The starting design is a nanobody that lies across the strands of its target, a DUF1292 domain-containing protein from Bacillota. Every structure and outcome here is a prediction, with no binding measurements behind it.

Target sequence: MDDKFKVVDENNLEHDAEVITAFTYKNKDYLVYSVDSDEENSNILVSRLVKDGEGYDIIEDIEDNDERQEVQNAVKEILSSIE

Starting nanobody: QVQLQESGGGLVQPGGSLRLSCAASGSISSIIFMGWYRQTPGNQRELVATINNGGITNYADSLKGRFTISRENAENTVYLQMNSLKPEDTAIYYCKYIVLTRSRRVGAYWGQGTQVTVSS

This is the structural model for those sequences.
């Protein structure tokens, strides 16, 4: 079963990605996904999942350094739990 | 597309219990995240409980173990067991899913809400 999906970023560009999980932190939604996974390594990314001005779901970069660090720590805990 | 249907709300006396259900239907390939939120007039929706596709749960601290979230994977259904209900639990309760659709897109969806009223 192919779990890859198309995600649209804030610049309206599509990306092929594989969904790992999602979670809520401080009332914001986050999507954990991988792109361009090699046989041995994954590029695991986390982005905000938000609605654009037309109501479609898009991903958005986390630009705030404190938010990014807290969210990355949460991702590490989640991934170690679901191994 | 994707539709969520809450059920199980109603009027209950303080100290009582209710079990909320939320079933998802539509063009779903997999369910990534499920959660329950609640809202009182004039306030923002607040998190009650969540459960993700790995089974990891999260609860609002103020609930003190009175509420339990669970899921039934075969039925695409999430539940909220609410015990020891208090008048301050009175709210509209909403379920929320994050899903991968069959058109290979990720989306967040909300139900229409179900009223829970805790009163003598």
């Amino acid at each position: 079963m192919d779990d890859k999906f198309k995600v649209v970023d804030e610049n309206n560009l599509e990306h092929d990605a594989e969904v790992i999980t999602a979670f809520t932190y401080k009332n914001k939604d986050y999507l954990v996904y991988s792109v361009d996974s090699d046989e041995e390594n994954s590029n695991i990314l986390v982005s905000r999942l938000v609605k654009d001005g037309e109501g479609y779901d898009i991903i958005e970069d986390i630009e705030d350094n404190d938010e990014r660090q807290e969210v990355q720590n949460a991702v590490k805990e989640i991934l170690s739990s679901i191994e | 597309q994707v539709q969520l249907q809450e059920s199980g709300g109603g009027l209950v006396q303080p100290g009582g219990s209710l079990r909320l259900s939320c079933a998802a239907s539509g063009s779903i390939s997999s369910i990534i995240f499920m959660g329950w939120y609640r809202q009182t007039p004039g306030n923002q929706r607040e998190l009650v409980a969540t459960i993700n596709n790995g089974g990891i749960t999260n609860y609002a601290d103020s609930l003190k173990g009175r509420f339990t979230i669970s899921r039934e994977n075969a039925e695409n259904t999430v539940y909220l067991q609410m015990n020891s209900l208090k008048p301050e639990d009175t709210a509209i309760y909403y379920c929320k899913y994050i899903v991968l659709t069959r058109s290979r897109r990720v989306g967040a969806y909300w139900g229409q809400g179900t009223q829970v009223t805790v009163s003598s």

The binder's CDR1 loop covers target residues Val19 and Thr21 to Thr24, while CDR2 hydrogen-bonds to Ile20 and Thr21. CDR3 rests on the target's Phe5, Leu31 and Leu49 and forms salt bridges with Asp2 and Asp29.

Numbering is sequential along each chain. Each candidate carries swaps in the binder and is compared with the template, the best design so far.

## Candidate 1

Problem: Binder Leu100, in CDR3, packs against target Phe5. What does serine in place of Leu100 do?

Solution: It is expected to hurt. Serine still reaches Phe5, but binder Val106 no longer does. A small polar group probably covers the ring poorly.

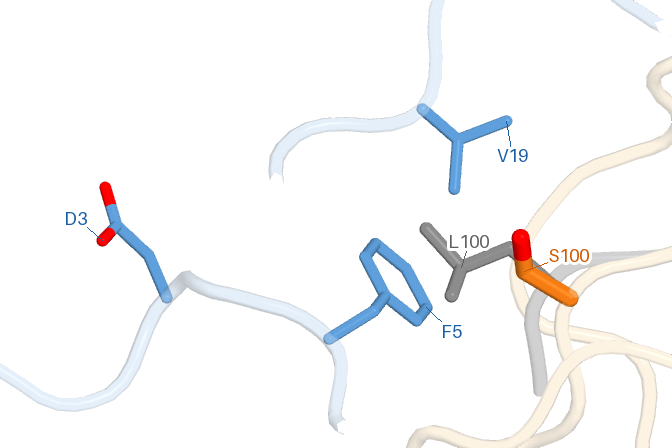
Serine in place of Leu100 near target Asp3, Phe5 and Val19, with the old side chain gray, the new one orange and target residues blue. Here and below, any dashes link polar atoms that lie close in one sampled model; only those that persist from model to model count as bonds in the text.

## Candidate 2

Problem: CDR3's Val106 rests on target Phe5, Leu31 and Leu49. How does proline in place of Val106 fare?

Solution: This candidate is predicted to bind more tightly and becomes the template. Proline keeps Phe5 and Leu31, and binder Ser30 gains a hydrogen bond to target Asp3. Several other contacts lapse, so the benefit may come from a stiffer loop.

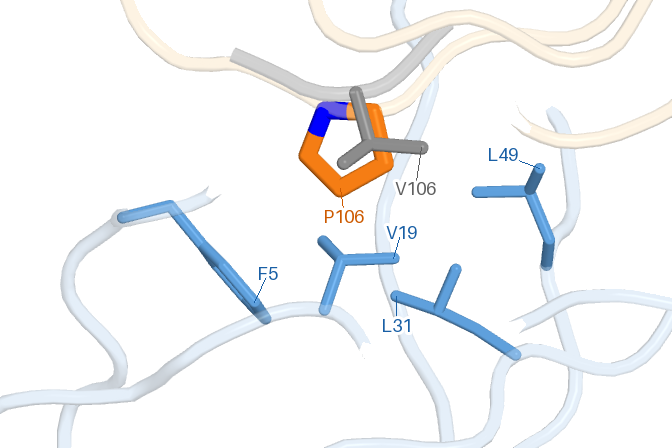
Proline in place of Val106, with target Phe5, Leu31 and Leu49.

## Candidate 3

Problem: Binder Leu100 now touches target Asp3 and Phe5. What about lysine in place of Leu100?

Solution: Binding is predicted to be much weaker. Lysine touches Asp3 and Val19 but leaves Phe5, as does binder Arg104. Covering that ring seems to matter more than offering a charge to the nearby acid.

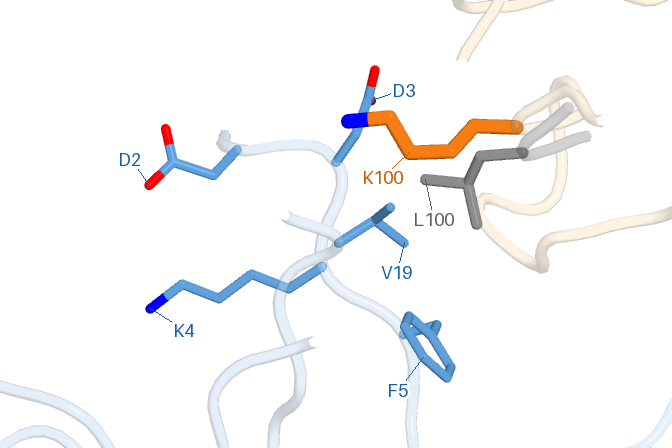
Lysine in place of Leu100, with target Asp3, Phe5 and Val19.

## Candidate 4

Problem: CDR1's Ile32 lies on target Val19, Thr21 and Ala22, and CDR3's Lys96 pairs with target Asp29. What follows from valine in place of Ile32 and arginine in place of Lys96?

Solution: The pair is predicted to destabilize the complex greatly. Both positions keep their partners, so the contacts offer no explanation, and neither swap can be singled out.

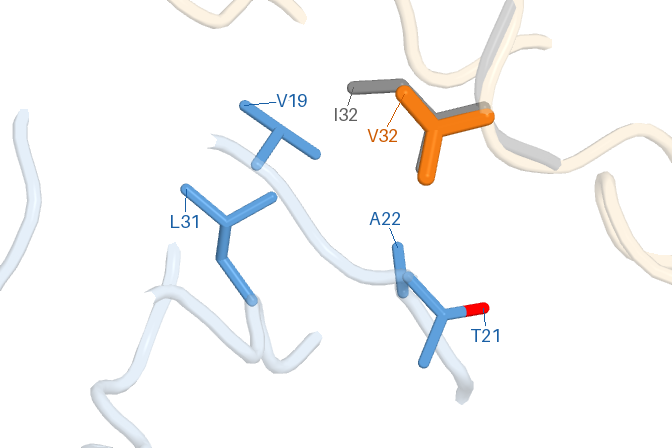
Valine in place of Ile32, with target Val19, Thr21 and Ala22.

## Candidate 5

Problem: CDR2's Asn52 only grazes target Thr21, Ala22 and Ile78. What does glycine in place of Asn52 do?

Solution: It is expected to hurt badly. Glycine makes no lasting contact, and binder Asn53 loses its hydrogen bond to Thr21. A side chain here may help hold the loop in shape.

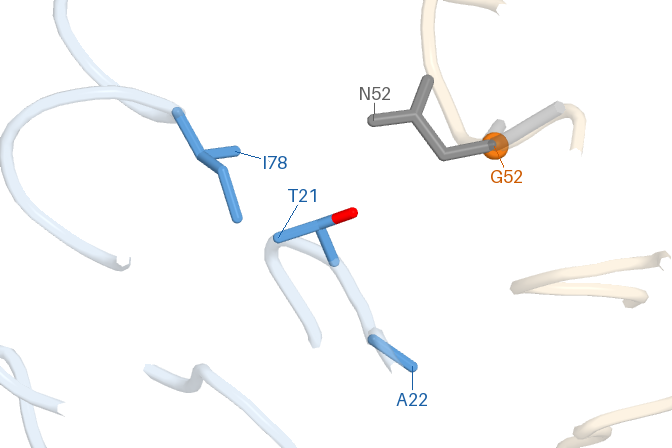
Glycine in place of Asn52, with target Thr21, Ala22 and Ile78.

## Candidate 6

Problem: CDR1's Phe33 sits against target Ala22 and Phe23. How does isoleucine in place of Phe33 compare?

Solution: By the model, this candidate is far less likely to bind. Isoleucine reaches only Ala22, and binder Asn53 loses its hold on target Ile20 and Thr21. A broad ring probably helps seat both loops.

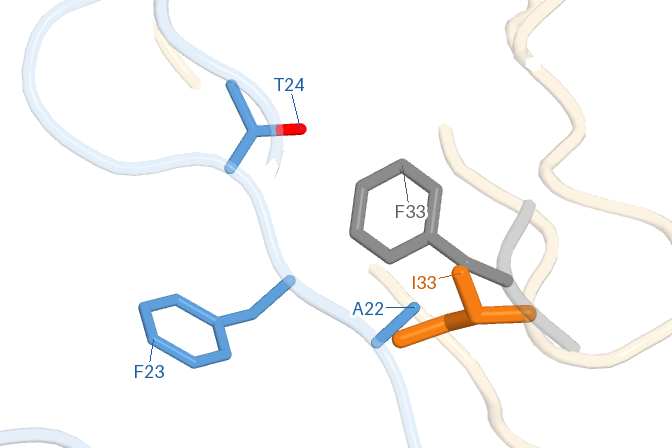
Isoleucine in place of Phe33, with target Ala22, Phe23 and Thr24.

## Candidate 7

Problem: CDR2's Ile56 brushes Ser81 in a target helix. What about methionine in place of Ile56?

Solution: Predicted binding is about the same, and the template stands. Methionine settles against target Ile78, apparently a peripheral contact of little value.

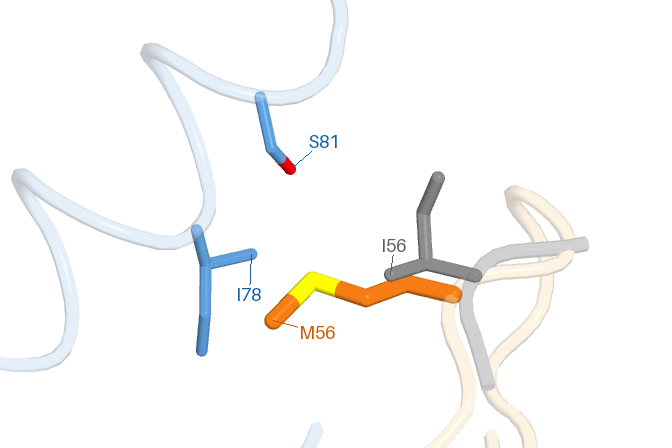
Methionine in place of Ile56, with target Ile78 and Ser81.

## Candidate 8

Problem: Binder Phe33 touches target Ala22 and Phe23, while CDR3's Ala108 makes backbone hydrogen bonds to target Lys51 and Asp57. What follows from tryptophan in place of Phe33 and phenylalanine in place of Ala108?

Solution: Together they are predicted to stabilize the complex, and both enter the template. Trp33 covers Ala22 and Thr24, though binder Tyr37 loses its hydrogen bond to Thr24. Phe108 keeps the backbone bonds and adds packing on target Leu49, Val50 and Lys51. The larger rings probably bury more surface, but their shares cannot be separated.

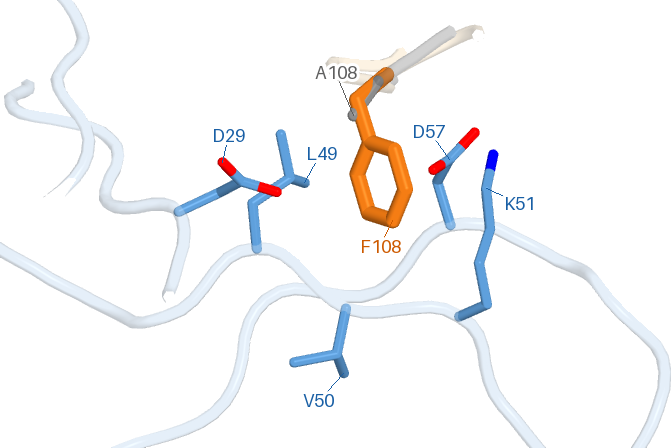
Phenylalanine in place of Ala108, with target Leu49, Val50, Lys51 and Asp57.

## Candidate 9

Problem: Binder Leu100 still contacts target Asp3 and Phe5. How does lysine in place of Leu100 fare on this template?

Solution: It is again predicted to impair binding severely. No reliable binding arrangement emerges, which is consistent with this site favoring a nonpolar side chain.

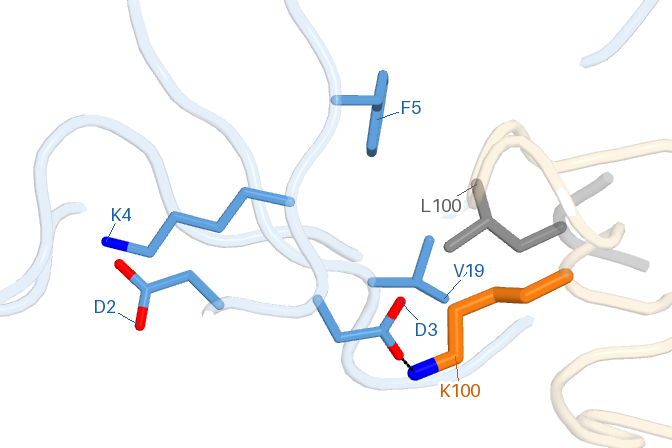
Lysine in place of Leu100, with target Asp3, Phe5 and Val19.

## Candidate 10

Problem: Binder Asn52 skims target Thr21, Ala22 and Ile78, and CDR3's Gly107 skims target Leu49 and Asp57. What about isoleucine in place of Asn52 with tyrosine in place of Gly107?

Solution: The candidate is much less likely to bind, by the model, and cannot be placed on the target with confidence. Either side chain might crowd the interface.

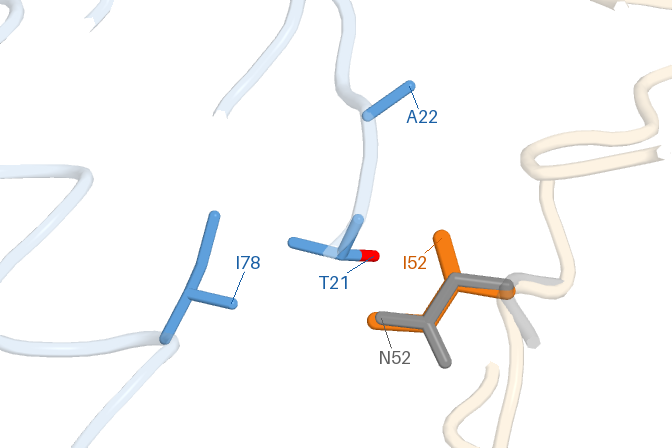
Isoleucine in place of Asn52, laid onto the earlier design's pose, with target Thr21, Ala22 and Ile78.

## Candidate 11

Problem: Binder Trp33 covers target Ala22 and Thr24, and binder Leu100 meets target Asp3 and Phe5. What do phenylalanine in place of Trp33 and threonine in place of Leu100 do?

Solution: They are expected to hurt greatly. Phe33 spans Ala22 to Thr24, while Thr100 abandons Asp3 and Phe5 for target Val19. Losing leucine fits the earlier pattern, although the smaller ring may contribute too.

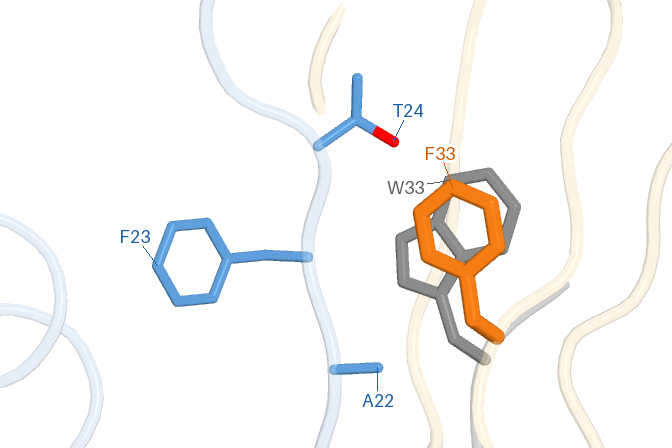
Phenylalanine in place of Trp33, with target Ala22, Phe23 and Thr24.

## Candidate 12

Problem: CDR2's Gly54 has no lasting contact with the target. How does tyrosine in place of Gly54 fare?

Solution: It is predicted to improve binding and joins the template. Tyrosine hydrogen-bonds to the backbone of target Ile20 and packs against Thr21 and helix residue Ile82. It appears to fill unused space between strand and helix.

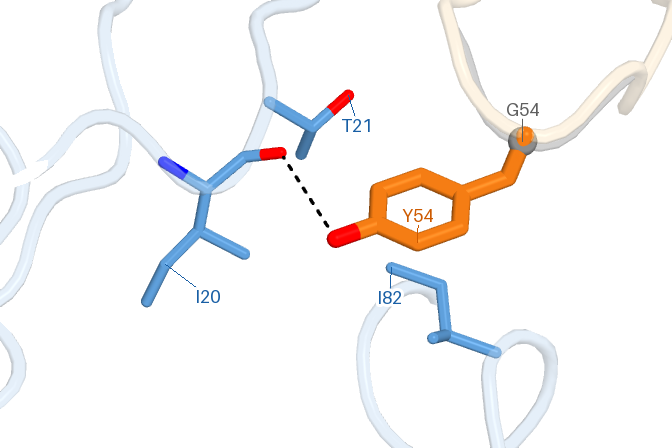
Tyrosine in place of Gly54, with target Ile20, Thr21 and Ile82.

## Candidate 13

Problem: Binder Asn52 lightly touches target Thr21 and Ala22. What about histidine in place of Asn52?

Solution: Predicted binding hardly changes, so asparagine stays. Histidine also grazes target Ile78 and Ile82, while binder Tyr54 loses its hydrogen bond to Ile20. Unlike glycine, histidine may support the loop adequately.

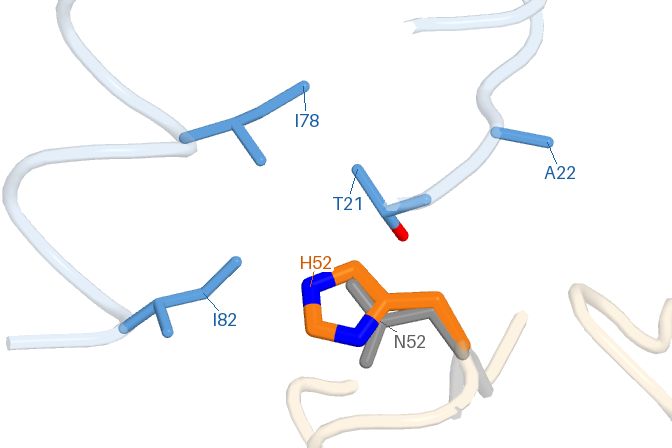
Histidine in place of Asn52, with target Thr21, Ala22, Ile78 and Ile82.

## Candidate 14

Problem: Binder Gly107 sits just within reach of target Leu49 and Asp57. What does valine in place of Gly107 do?

Solution: The candidate is predicted to bind more weakly. Valine presses against Asp57, a poor partner for a nonpolar group. Glycine's small size or flexibility may matter, which would also fit the tyrosine tried here.

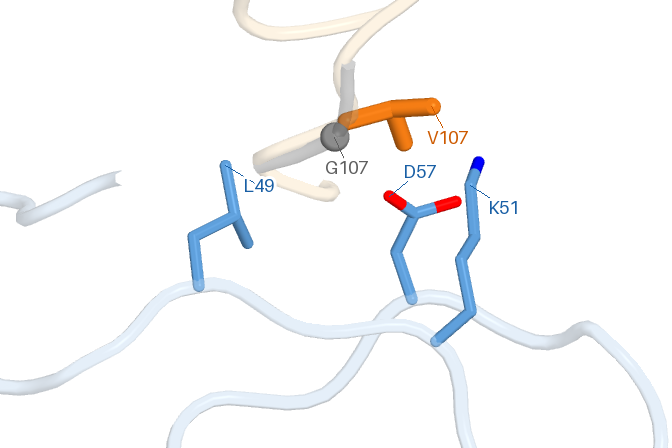
Valine in place of Gly107, with target Leu49, Lys51 and Asp57.

## Candidate 15

Problem: Binder Phe108 lies along target Leu49, Val50 and Lys51, with backbone bonds to Lys51 and Asp57. How does tyrosine in place of Phe108 compare?

Solution: The expected effect is roughly neutral, and the template is unchanged. Tyrosine keeps all these contacts, suggesting that the ring does the work and the hydroxyl adds little.

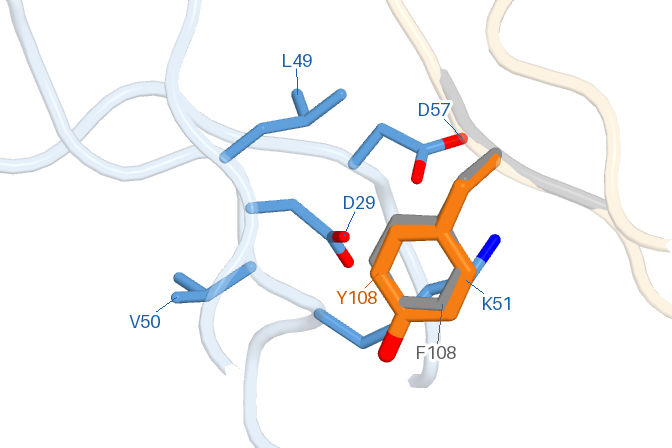
Tyrosine in place of Phe108, with target Leu49, Val50, Lys51 and Asp57.

## Candidate 16

Problem: CDR3's Ile98 contacts target Ala22 and Asp29. What about methionine in place of Ile98?

Solution: Predicted binding stays level, so isoleucine remains. Methionine additionally reaches target Phe23 and Leu49, but its flexibility may offset the extra packing.

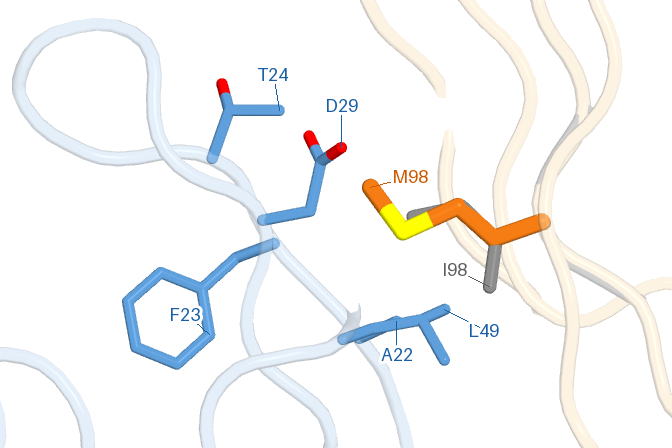
Methionine in place of Ile98, with target Ala22, Phe23, Asp29 and Leu49.

## Candidate 17

Problem: Binder Phe108 packs along target Leu49 to Lys51 and hydrogen-bonds to Lys51 and Asp57. What does aspartate in place of Phe108 do?

Solution: It is predicted to destabilize the complex severely, leaving no trustworthy pose. Aspartate probably forfeits the ring's packing and, despite Lys51, may be repelled by target Asp29 and Asp57.

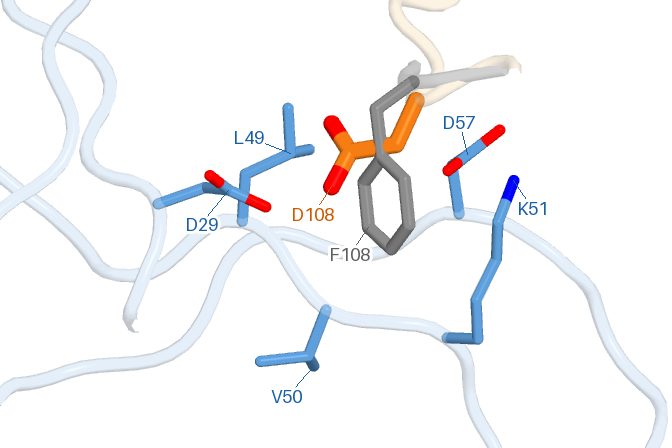
Aspartate in place of Phe108, laid onto the earlier design's pose, with target Asp29, Leu49, Lys51 and Asp57.

## Candidate 18

Problem: Binder Ile32 rests on target Val19, Thr21 and Ala22, and binder Asn53 hydrogen-bonds to target Thr21 and the Ile20 backbone. What follows from valine in place of Ile32 and leucine in place of Asn53?

Solution: The pair is predicted to impair binding. Valine keeps its partners, while leucine touches Thr21 but cannot supply asparagine's hydrogen bonds. Their loss is a plausible cause, though neither swap is tested alone.

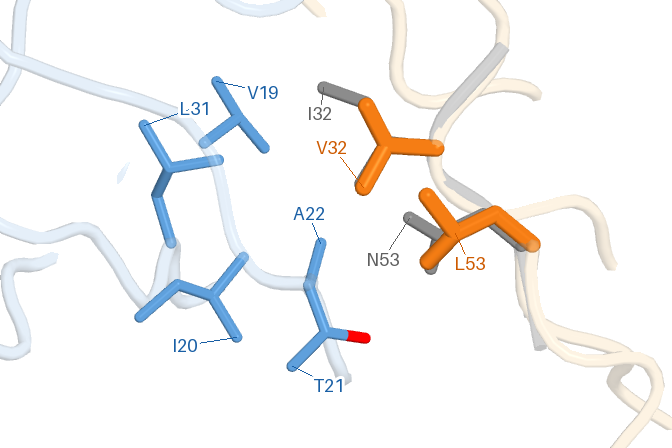
Valine in place of Ile32 and leucine in place of Asn53, with target Val19, Ile20, Thr21 and Ala22.

## What the target favors

The best design is candidate 12, which carries Trp33, Tyr54, Pro106 and Phe108. It is predicted to bind far more tightly than the start, with a confidently modelled interface.

Final sequence: QVQLQESGGGLVQPGGSLRLSCAASGSISSIIWMGWYRQTPGNQRELVATINNYGITNYADSLKGRFTISRENAENTVYLQMNSLKPEDTAIYYCKYIVLTRSRRPGFYWGQGTQVTVSS

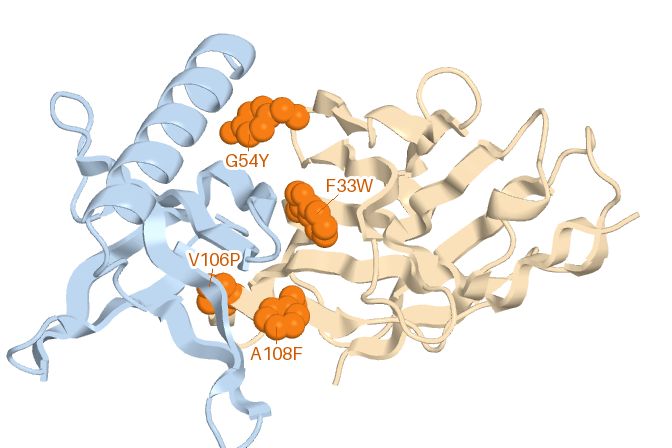
The whole final complex, with the target pale blue, the binder pale orange and side chains that differ from the start as orange spheres.

The predictions favor nonpolar cover for target Phe5, from binder Leu100 and Pro106. They favor aromatic rings at binder position 33 over target Ala22, at 54 between target Thr21 and Ile82, and at 108 along target Leu49 to Lys51. Binder Asn53's hydrogen bonds, Ile32's packing and Lys96's salt bridge to target Asp29 appear worth keeping, although these residues are only swapped in pairs.

Binder positions 56 and 98 tolerate methionine, and 52 tolerates histidine, without predicted gain. The swaps to avoid are polar or charged residues at 100, isoleucine at 33, glycine at 52, bulk at 107 and aspartate at 108.